# Nanobody designs against the Bacillota toxin RelG

Target, toxin RelG from Bacillota: MRYNVVFSKTALKQLKKMDNYTKLMLVNWIEKNLGNCEDPRIYGKALKGNLKNQWRYRVGDYRILCNIEDDKLIILVINVGHRREIYK

Starting nanobody, numbered sequentially rather than by an antibody scheme: QVQLQESGGGLVQAGGSLRLSCAASGRTDRANSMGWFRQAPGKEREFVAAIRLSSGSTNYADSVKGRFTISRDNAKNTVYLQMNSLKPEDTAVYYCAASSSLYLEVVVDYWGQGTQVTVSS

This is the structural model for those sequences.
């Protein structure tokens, strides 16, 4: 079983506003670690408590917030941003 | 150094169908995804559909799911967009796009010149 990454409209807007270096760094990380993964939870942590499907990943000073849809094998990227901005 | 040439645009009645083609030439070995964006007058260019060339996985904008199908001819470096059940809101210039990334919706490296699709009510 392999997961596909999909981006929300919000995540796409956030990535569009980033400088090219930061955007490519984050996209390359997602591609390498999540792009065809069998276990999307290995490289991150639950966003809060016992949440099975709301996951976050840490890439330098940036965070990637995802909703994992196991029944569809989808990792939905909901937000991407700097650690100081993304938890608001 | 990747050239993208669209064809198949035109005028069609609502409810009709149209098939767009995009032929890639040049250094096509560097593309990992291809697909389509569109831009209606006065609006930002928006993602429509992508296919990841190694896996064949597809991704669609919500507004076109179930009506549009992206496919690839493995032998010809060509992608197609089959557009069914067309609506007036599908009227736009459709651009072929290609990327070295798996995620065309985030990173586009090459654009085509665009082809007009007009859907009359």
């Amino acid at each position: 079983m392999r997961y596909n990454v999909v981006f929300s409209k919000t995540a796409l807007k956030q990535l569009k506003k980033m400088d090219n270096y930061t955007k490519l760094m984050l996209v390359n990380w997602i591609e390498k670690n999540l792009g065809n993964c069998e276990d999307p939870r290995i490289y991150g942590k639950a966003l809060k408590g016992n949440l099975k499907n709301q996951w976050r990943y840490r890439v330098g000073d940036y965070r990637i917030l995802c909703n994992i849809e196991d029944d569809k094998l989808i990792i939905l990227v909901i937000n991407v941003g700097h650690r100081r901005e993304i938890y608001k | 150094q990747v050239q993208l040439q669209e064809s198949g645009g035109g005028l069609v009645q609502a409810g009709g169908s149209l098939r767009l083609s995009c032929a890639a030439s040049g250094r096509t070995d560097r593309a990992n995804s291809m697909g389509w964006f569109r831009q209606a007058p006065g609006k930002e260019r928006e993602f429509v559909a992508a296919i990841r060339l190694s896996s064949g996985s597809t991704n669609y904008a919500d507004s076109v799911k179930g009506r549009f199908t992206i496919s690839r001819d493995n032998a010809k470096n060509t992608v197609y967009l089959q557009m069914n059940s067309l609506k007036p809101e599908d009227t736009a210039v459709y651009y072929c796009a290609a990327s070295s990334s798996l995620y065309l919706e985030v990173v586009v490296d090459y654009w085509g010149q665009g082809t007009q699709v007009t859907v009359s009510s």

All structures and binding outcomes described here were predicted from modeled interfaces, and none was measured.

## L102M

In the binder's CDR3, L102 rested against target helix residue E31. Its replacement by methionine was predicted to be helpful, and this design became the incumbent. M102 kept that contact, added a backbone hydrogen bond to E31 and reached target loop residue G35. The longer, unbranched side chain probably fitted the end of the helix better.

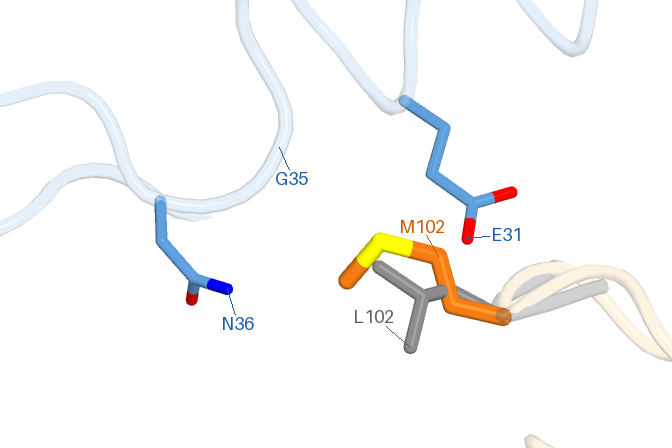
L102M beside target E31, G35 and N36, with the old side chain gray, the new one orange and target residues blue. Dashes in these pictures mark polar contacts in a single prediction; only those that persist from model to model count as bonds in the text.

## S57W/E105M

Binder S57, in CDR2, only grazed target N4, while E105, in CDR3, lay against target F7 and L12. The double replacement scored below the incumbent and was dropped. W57 covered target N4 and V6, and binder R52 hydrogen-bonded to N4, but M105 retained only L12. The lost F7 contact or charge may have mattered, as may the bulk of tryptophan; the effects could not be separated.

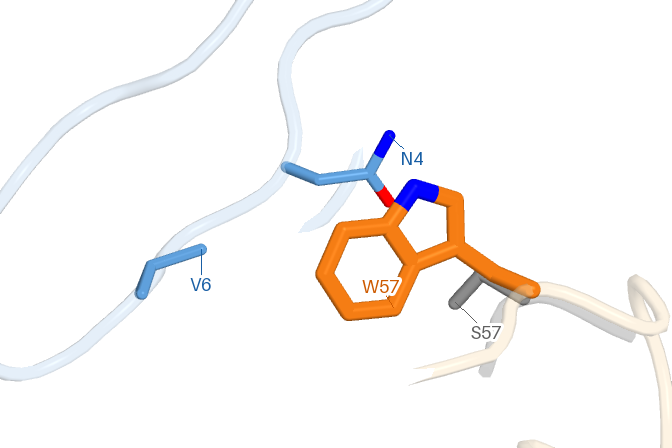
S57W with target N4 and V6.

## S101N/V106L

In CDR3, S101 lightly touched target V27 and E31, and V106 sat against target F7, L15, K23 and V27. Predicted binding was stronger with the pair of replacements, and both were carried forward. N101 hydrogen-bonded to target N28 and E31. L106 contacted F7, L15 and V27, extended to L12 and K16, and made a backbone hydrogen bond to K23. Binder Y103 gained contact with V27, while E105 lost F7. Either the new polar bonds or fuller occupation of the hydrophobic pocket could have been responsible.

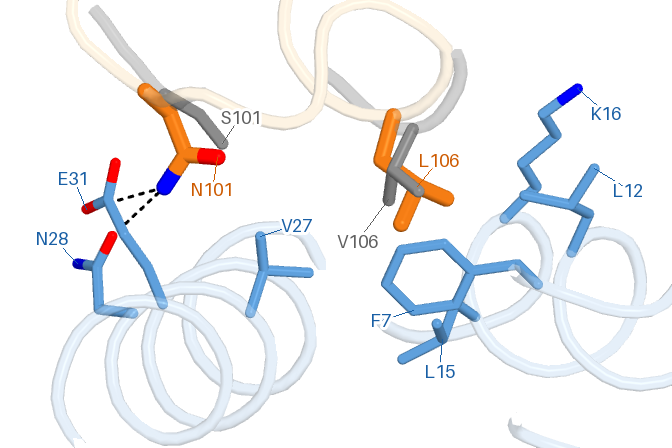
V106L and S101N with target F7, L12, L15, K16, V27, N28 and E31.

## N101S

Binder N101, hydrogen-bonded to target N28 and E31, was returned to serine. The reversion was predicted to be neutral, and the incumbent kept N101. S101 still bonded to E31, although the N28 bond and the contact between binder Y103 and target V27 disappeared. The N28 bond therefore seemed dispensable, and the preceding gain was probably due mainly to V106L.

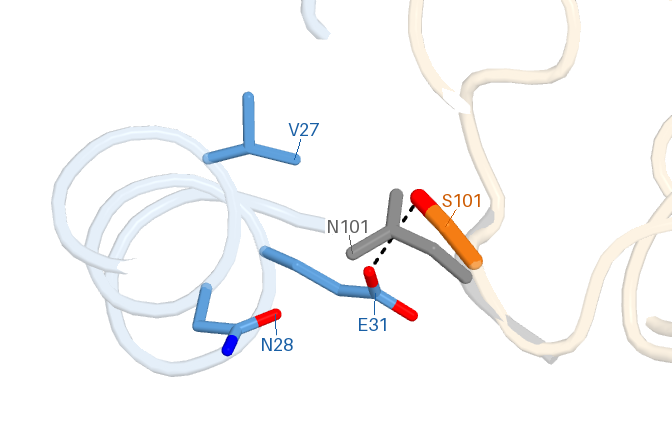
N101S with target V27, N28 and E31.

## L106S

Binder L106 occupied the pocket formed by target F7, L12, L15, K16 and V27. Serine here was predicted to be highly deleterious and was not retained. The variant could not be placed reliably on the target, so its contacts were unknown. A small polar side chain would presumably leave this largely nonpolar pocket unfilled.

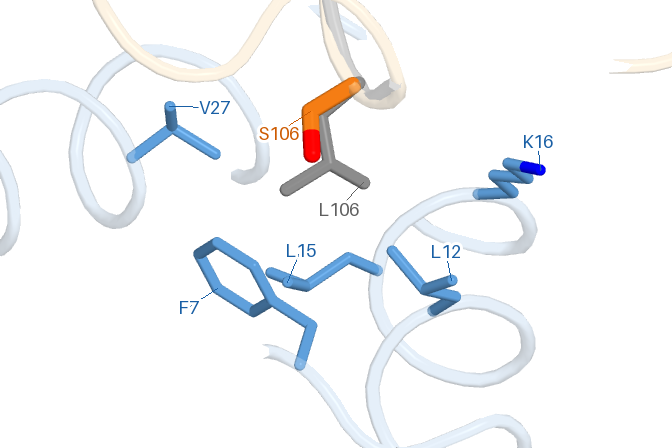
L106S laid onto the earlier design's pose, with target F7, L12, L15, K16 and V27.

## N101T/M102N

Binder N101 bonded to target N28 and E31, and its neighbor M102 contacted E31 and G35. The design replacing both scored far below the incumbent and was discarded. T101 merely brushed V27, N28 and E31, and N102 only skimmed E31. The hydrogen bonds from both positions were gone, as was that from binder R52 to target N4. Threonine's branching or the loss of methionine's nonpolar reach may have loosened the loop, but neither replacement was tested alone.

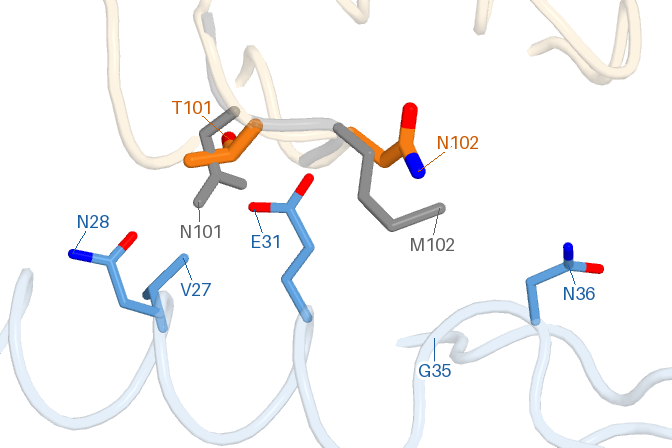
N101T and M102N with target V27, N28, E31, G35 and N36.

## Y103N

The ring of binder Y103, in CDR3, lay between target strand residues V5 and F7 and helix residues V27, I30 and E31. Predicted binding was much weaker with asparagine, so the incumbent stood. N103 kept only a faint contact with F7, and binder R52 lost its hydrogen bonds to target N4 and the V5 backbone. A new salt bridge from binder E105 to target K16 did not compensate. The ring apparently filled a hydrophobic groove and helped hold CDR2 against the strand.

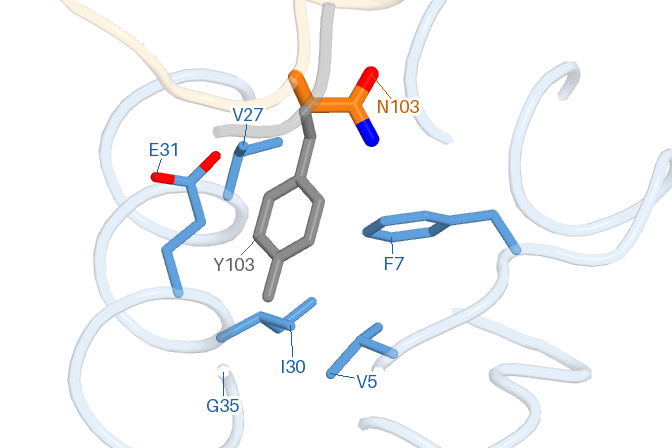
Y103N with target V5, F7, V27, I30, E31 and G35.

## N101D/L106I

This design changed binder N101, the partner of target N28 and E31, together with L106, in the pocket by target F7 and L15. It was predicted to be very harmful, and neither replacement was kept. No dependable binding arrangement emerged. Aspartate would put a negative charge beside E31, and isoleucine, which branches nearer the backbone, might fit the pocket less well than leucine. Either could have caused the decline.

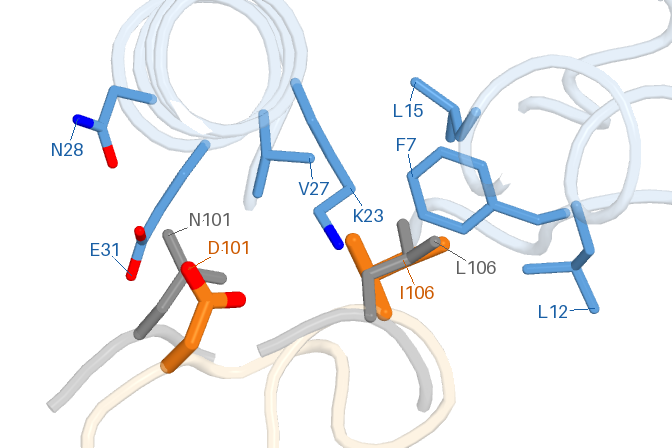
L106I and N101D with target F7, L12, L15, K23, V27, N28 and E31.

## Y103F

Binder Y103, lying against target V5, F7, V27, I30 and E31, was replaced by phenylalanine, which lacks only the hydroxyl. The design scored above the incumbent and succeeded it. F103 touched the same residues, so the contacts did not explain the gain. Possibly the groove favored a ring that buried no polar group.

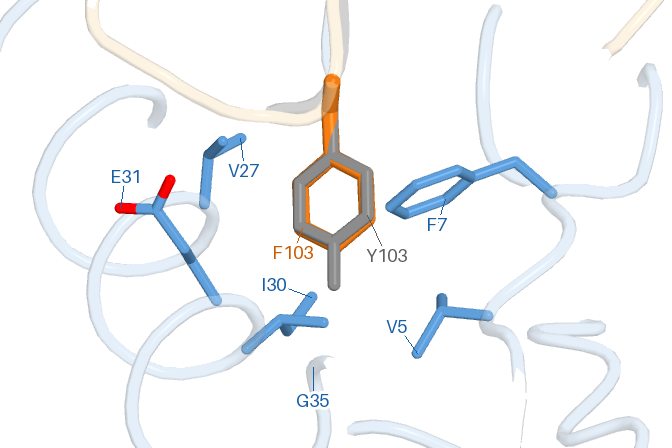
Y103F with target V5, F7, V27, I30, E31 and G35.

## V107P

Binder V107, in CDR3, leaned on target helix residue L24. Proline was predicted to be strongly deleterious, and valine stayed. The model gave no trustworthy placement for this variant. Proline restricts the backbone and removes its amide hydrogen, which may have distorted the loop immediately beside L106.

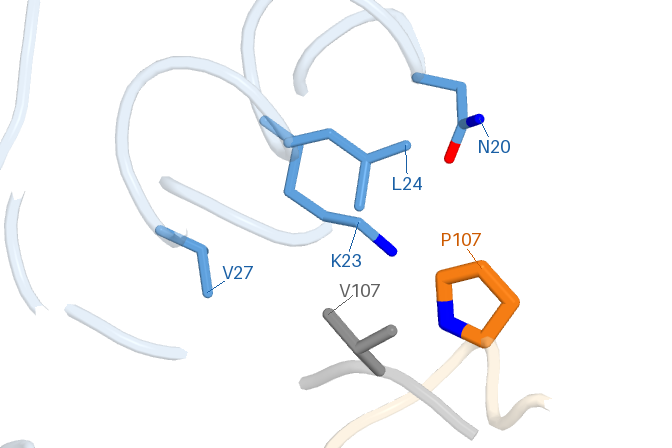
V107P laid onto the earlier design's pose, with target N20, K23, L24 and V27.

## S100L

Binder S100, in CDR3, made only glancing contact with target E31. Leucine was predicted to be harmless but brought no advantage, and the incumbent was unchanged. L100 remained just as peripheral to E31, suggesting that the extra hydrophobic bulk found no target surface to cover.

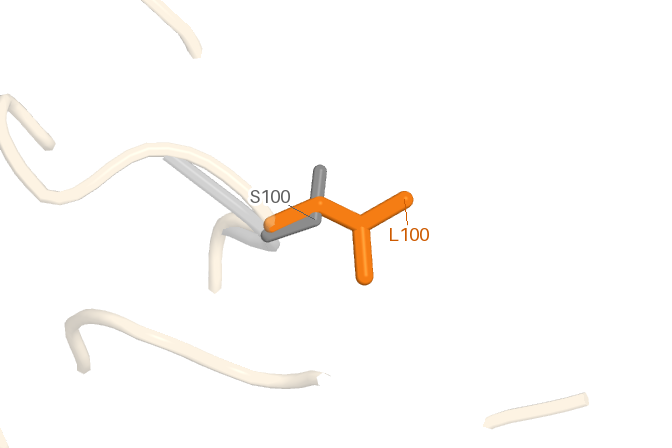
S100L, with no target residue close enough to be drawn.

## F103V/E105S

Binder F103 filled the groove between target V5, F7, V27, I30 and E31, whereas E105 now only brushed target F7, L12 and K16. With both replaced, predicted binding was far weaker, and the design was set aside. Its position on the target was too uncertain to assign contacts. Valine, though hydrophobic, was probably too short to stand in for the ring, but a contribution from E105S could not be excluded.

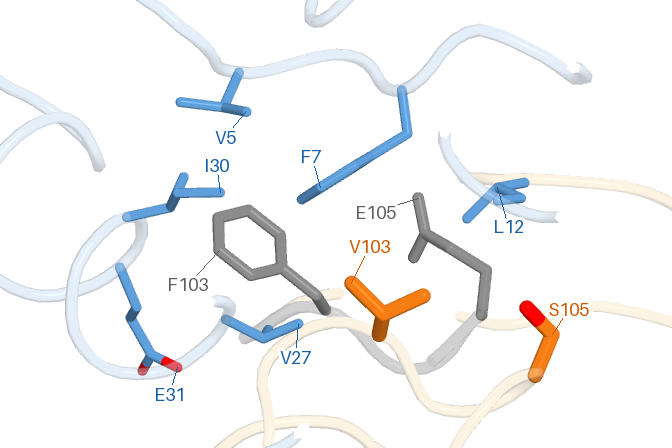
F103V and E105S with target V5, F7, L12, V27, I30 and E31.

## F103S

Here binder F103, spanning the target groove from V5 and F7 to V27, I30 and E31, was replaced alone. Serine scored far below the incumbent and was rejected. S103 scarcely reached F7, and binder E105 formed a salt bridge with target K16, much as with Y103N. Binder R52 lost its hydrogen bond to target N4, S54 lost one to N36, and M102 left G35. The ring thus appeared to support contacts well beyond its own.

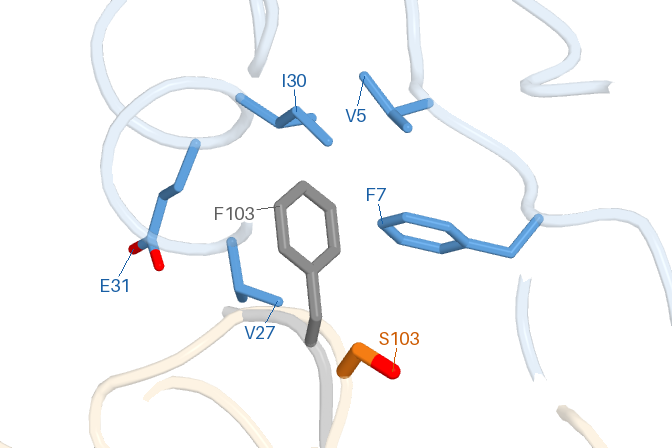
F103S with target V5, F7, V27, I30 and E31.

## R52W

Binder R52, in CDR2, hydrogen-bonded to target N4 and the backbone of V5. Tryptophan was predicted to be severely harmful, so arginine remained. W52 made no persistent target contact, and the bond from binder S54 to target N36 was lost, although binder E105 settled against L12. The strand's backbone probably called for a long, flexible hydrogen-bond donor, which a rigid indole could not imitate.

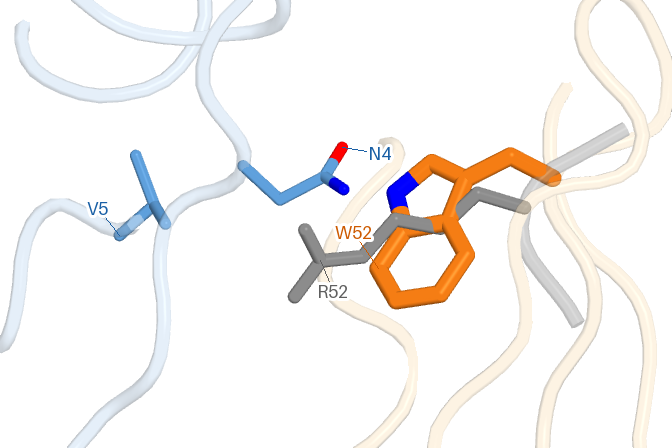
R52W with target N4 and V5.

## L106S in the F103 background

Binder L106 still contacted target F7, L12, L15, K16 and V27, with a backbone hydrogen bond to K23. Predicted binding was again much weaker with serine, and the incumbent was retained. As before, no reliable placement was obtained. Phenylalanine at binder position 103 evidently could not make up for the loss of leucine from this pocket.

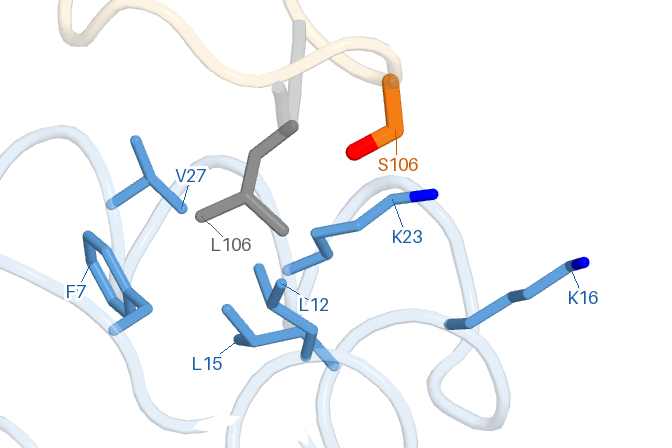
L106S with target F7, L12, L15, K16, K23 and V27.

## L106F

Binder L106, in the same target pocket and bonded to K23, was next exchanged for a larger hydrophobic residue. Phenylalanine was predicted to be highly deleterious and was not adopted. F106 contacted target F7, L12, L15 and V27 but lost K16 and the backbone hydrogen bond to K23. The ring may have pushed the loop out of position, implying that shape mattered as well as hydrophobicity.

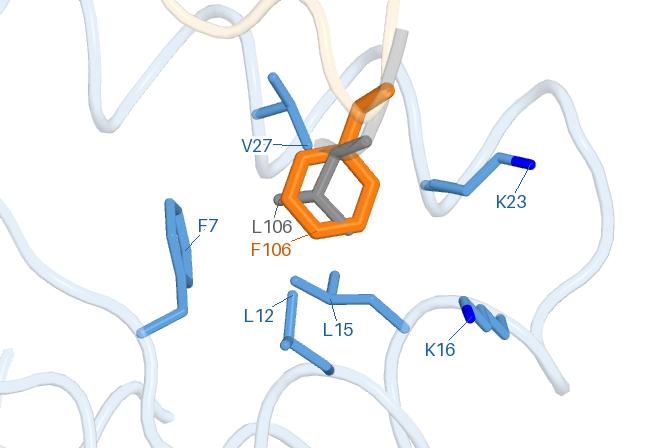
L106F with target F7, L12, L15, K16, K23 and V27.

## S57F

Binder S57, in CDR2, had only marginal contact with target N4. Phenylalanine was predicted to be beneficial, and this design became the incumbent. F57 lay across target strand residues N4, V6 and I74, although binder R52 lost its hydrogen bond to N4. Covering nonpolar V6 and I74 probably outweighed that loss. The earlier W57 had not reached I74, but its pairing with E105M prevented a direct comparison.

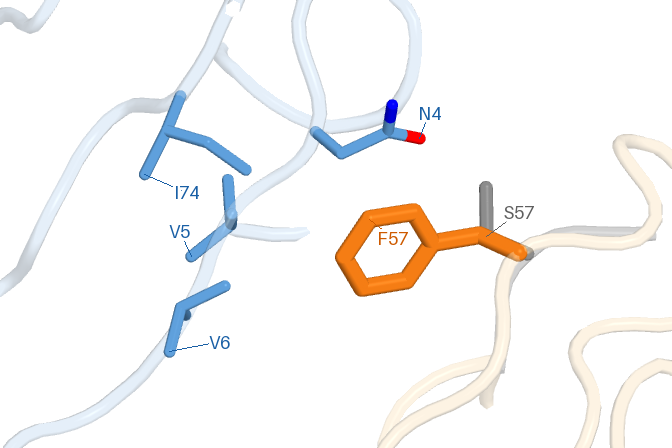
S57F with target N4, V5, V6 and I74.

## The final design and the preferences of RelG

The best design carried S57F/S101N/L102M/Y103F/V106L. It scored far above the starting nanobody, and its interface was modeled with confidence.

Final sequence: QVQLQESGGGLVQAGGSLRLSCAASGRTDRANSMGWFRQAPGKEREFVAAIRLSSGFTNYADSVKGRFTISRDNAKNTVYLQMNSLKPEDTAVYYCAASSNMFLELVVDYWGQGTQVTVSS

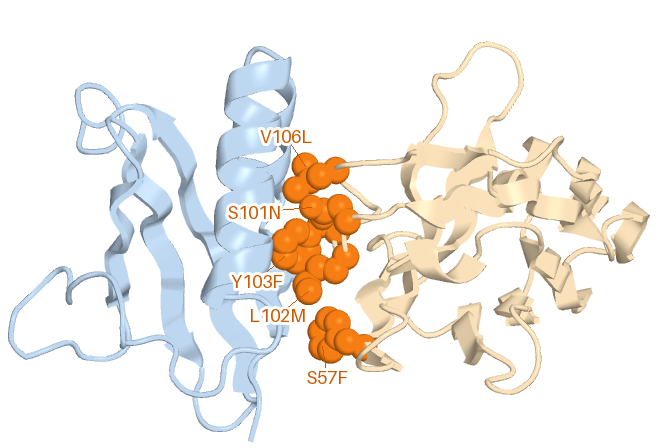
The final complex, with the target pale blue, the binder pale orange and side chains that differ from the start shown as orange spheres.

The predictions favored hydrophobic CDR3 anchors between the target's strand and helices. Binder position 103 needed an aromatic ring, preferably phenylalanine, against target V5, F7, V27, I30 and E31. Position 106 favored leucine, which filled the pocket at target F7, L12, L15, K16 and V27 while allowing a backbone hydrogen bond to K23.

Around these anchors, the models favored binder M102 against target E31 and G35, V107 against L24, and a small, uncharged hydrogen-bonding residue, asparagine or serine, at 101 beside E31. In CDR2, they favored R52 bonded to the target V5 backbone and F57 over N4, V6 and I74. Framework D62 formed a salt bridge with target K9, but its contribution was untested. Added bulk at binder position 100 gave no predicted benefit.

The predictions argued against small polar residues at binder positions 103 and 106, phenylalanine at 106, proline at 107 and tryptophan at 52. N101T/M102N, N101D/L106I, F103V/E105S and, less severely, S57W/E105M were also disfavored, but only as pairs, with no blame assignable to either member.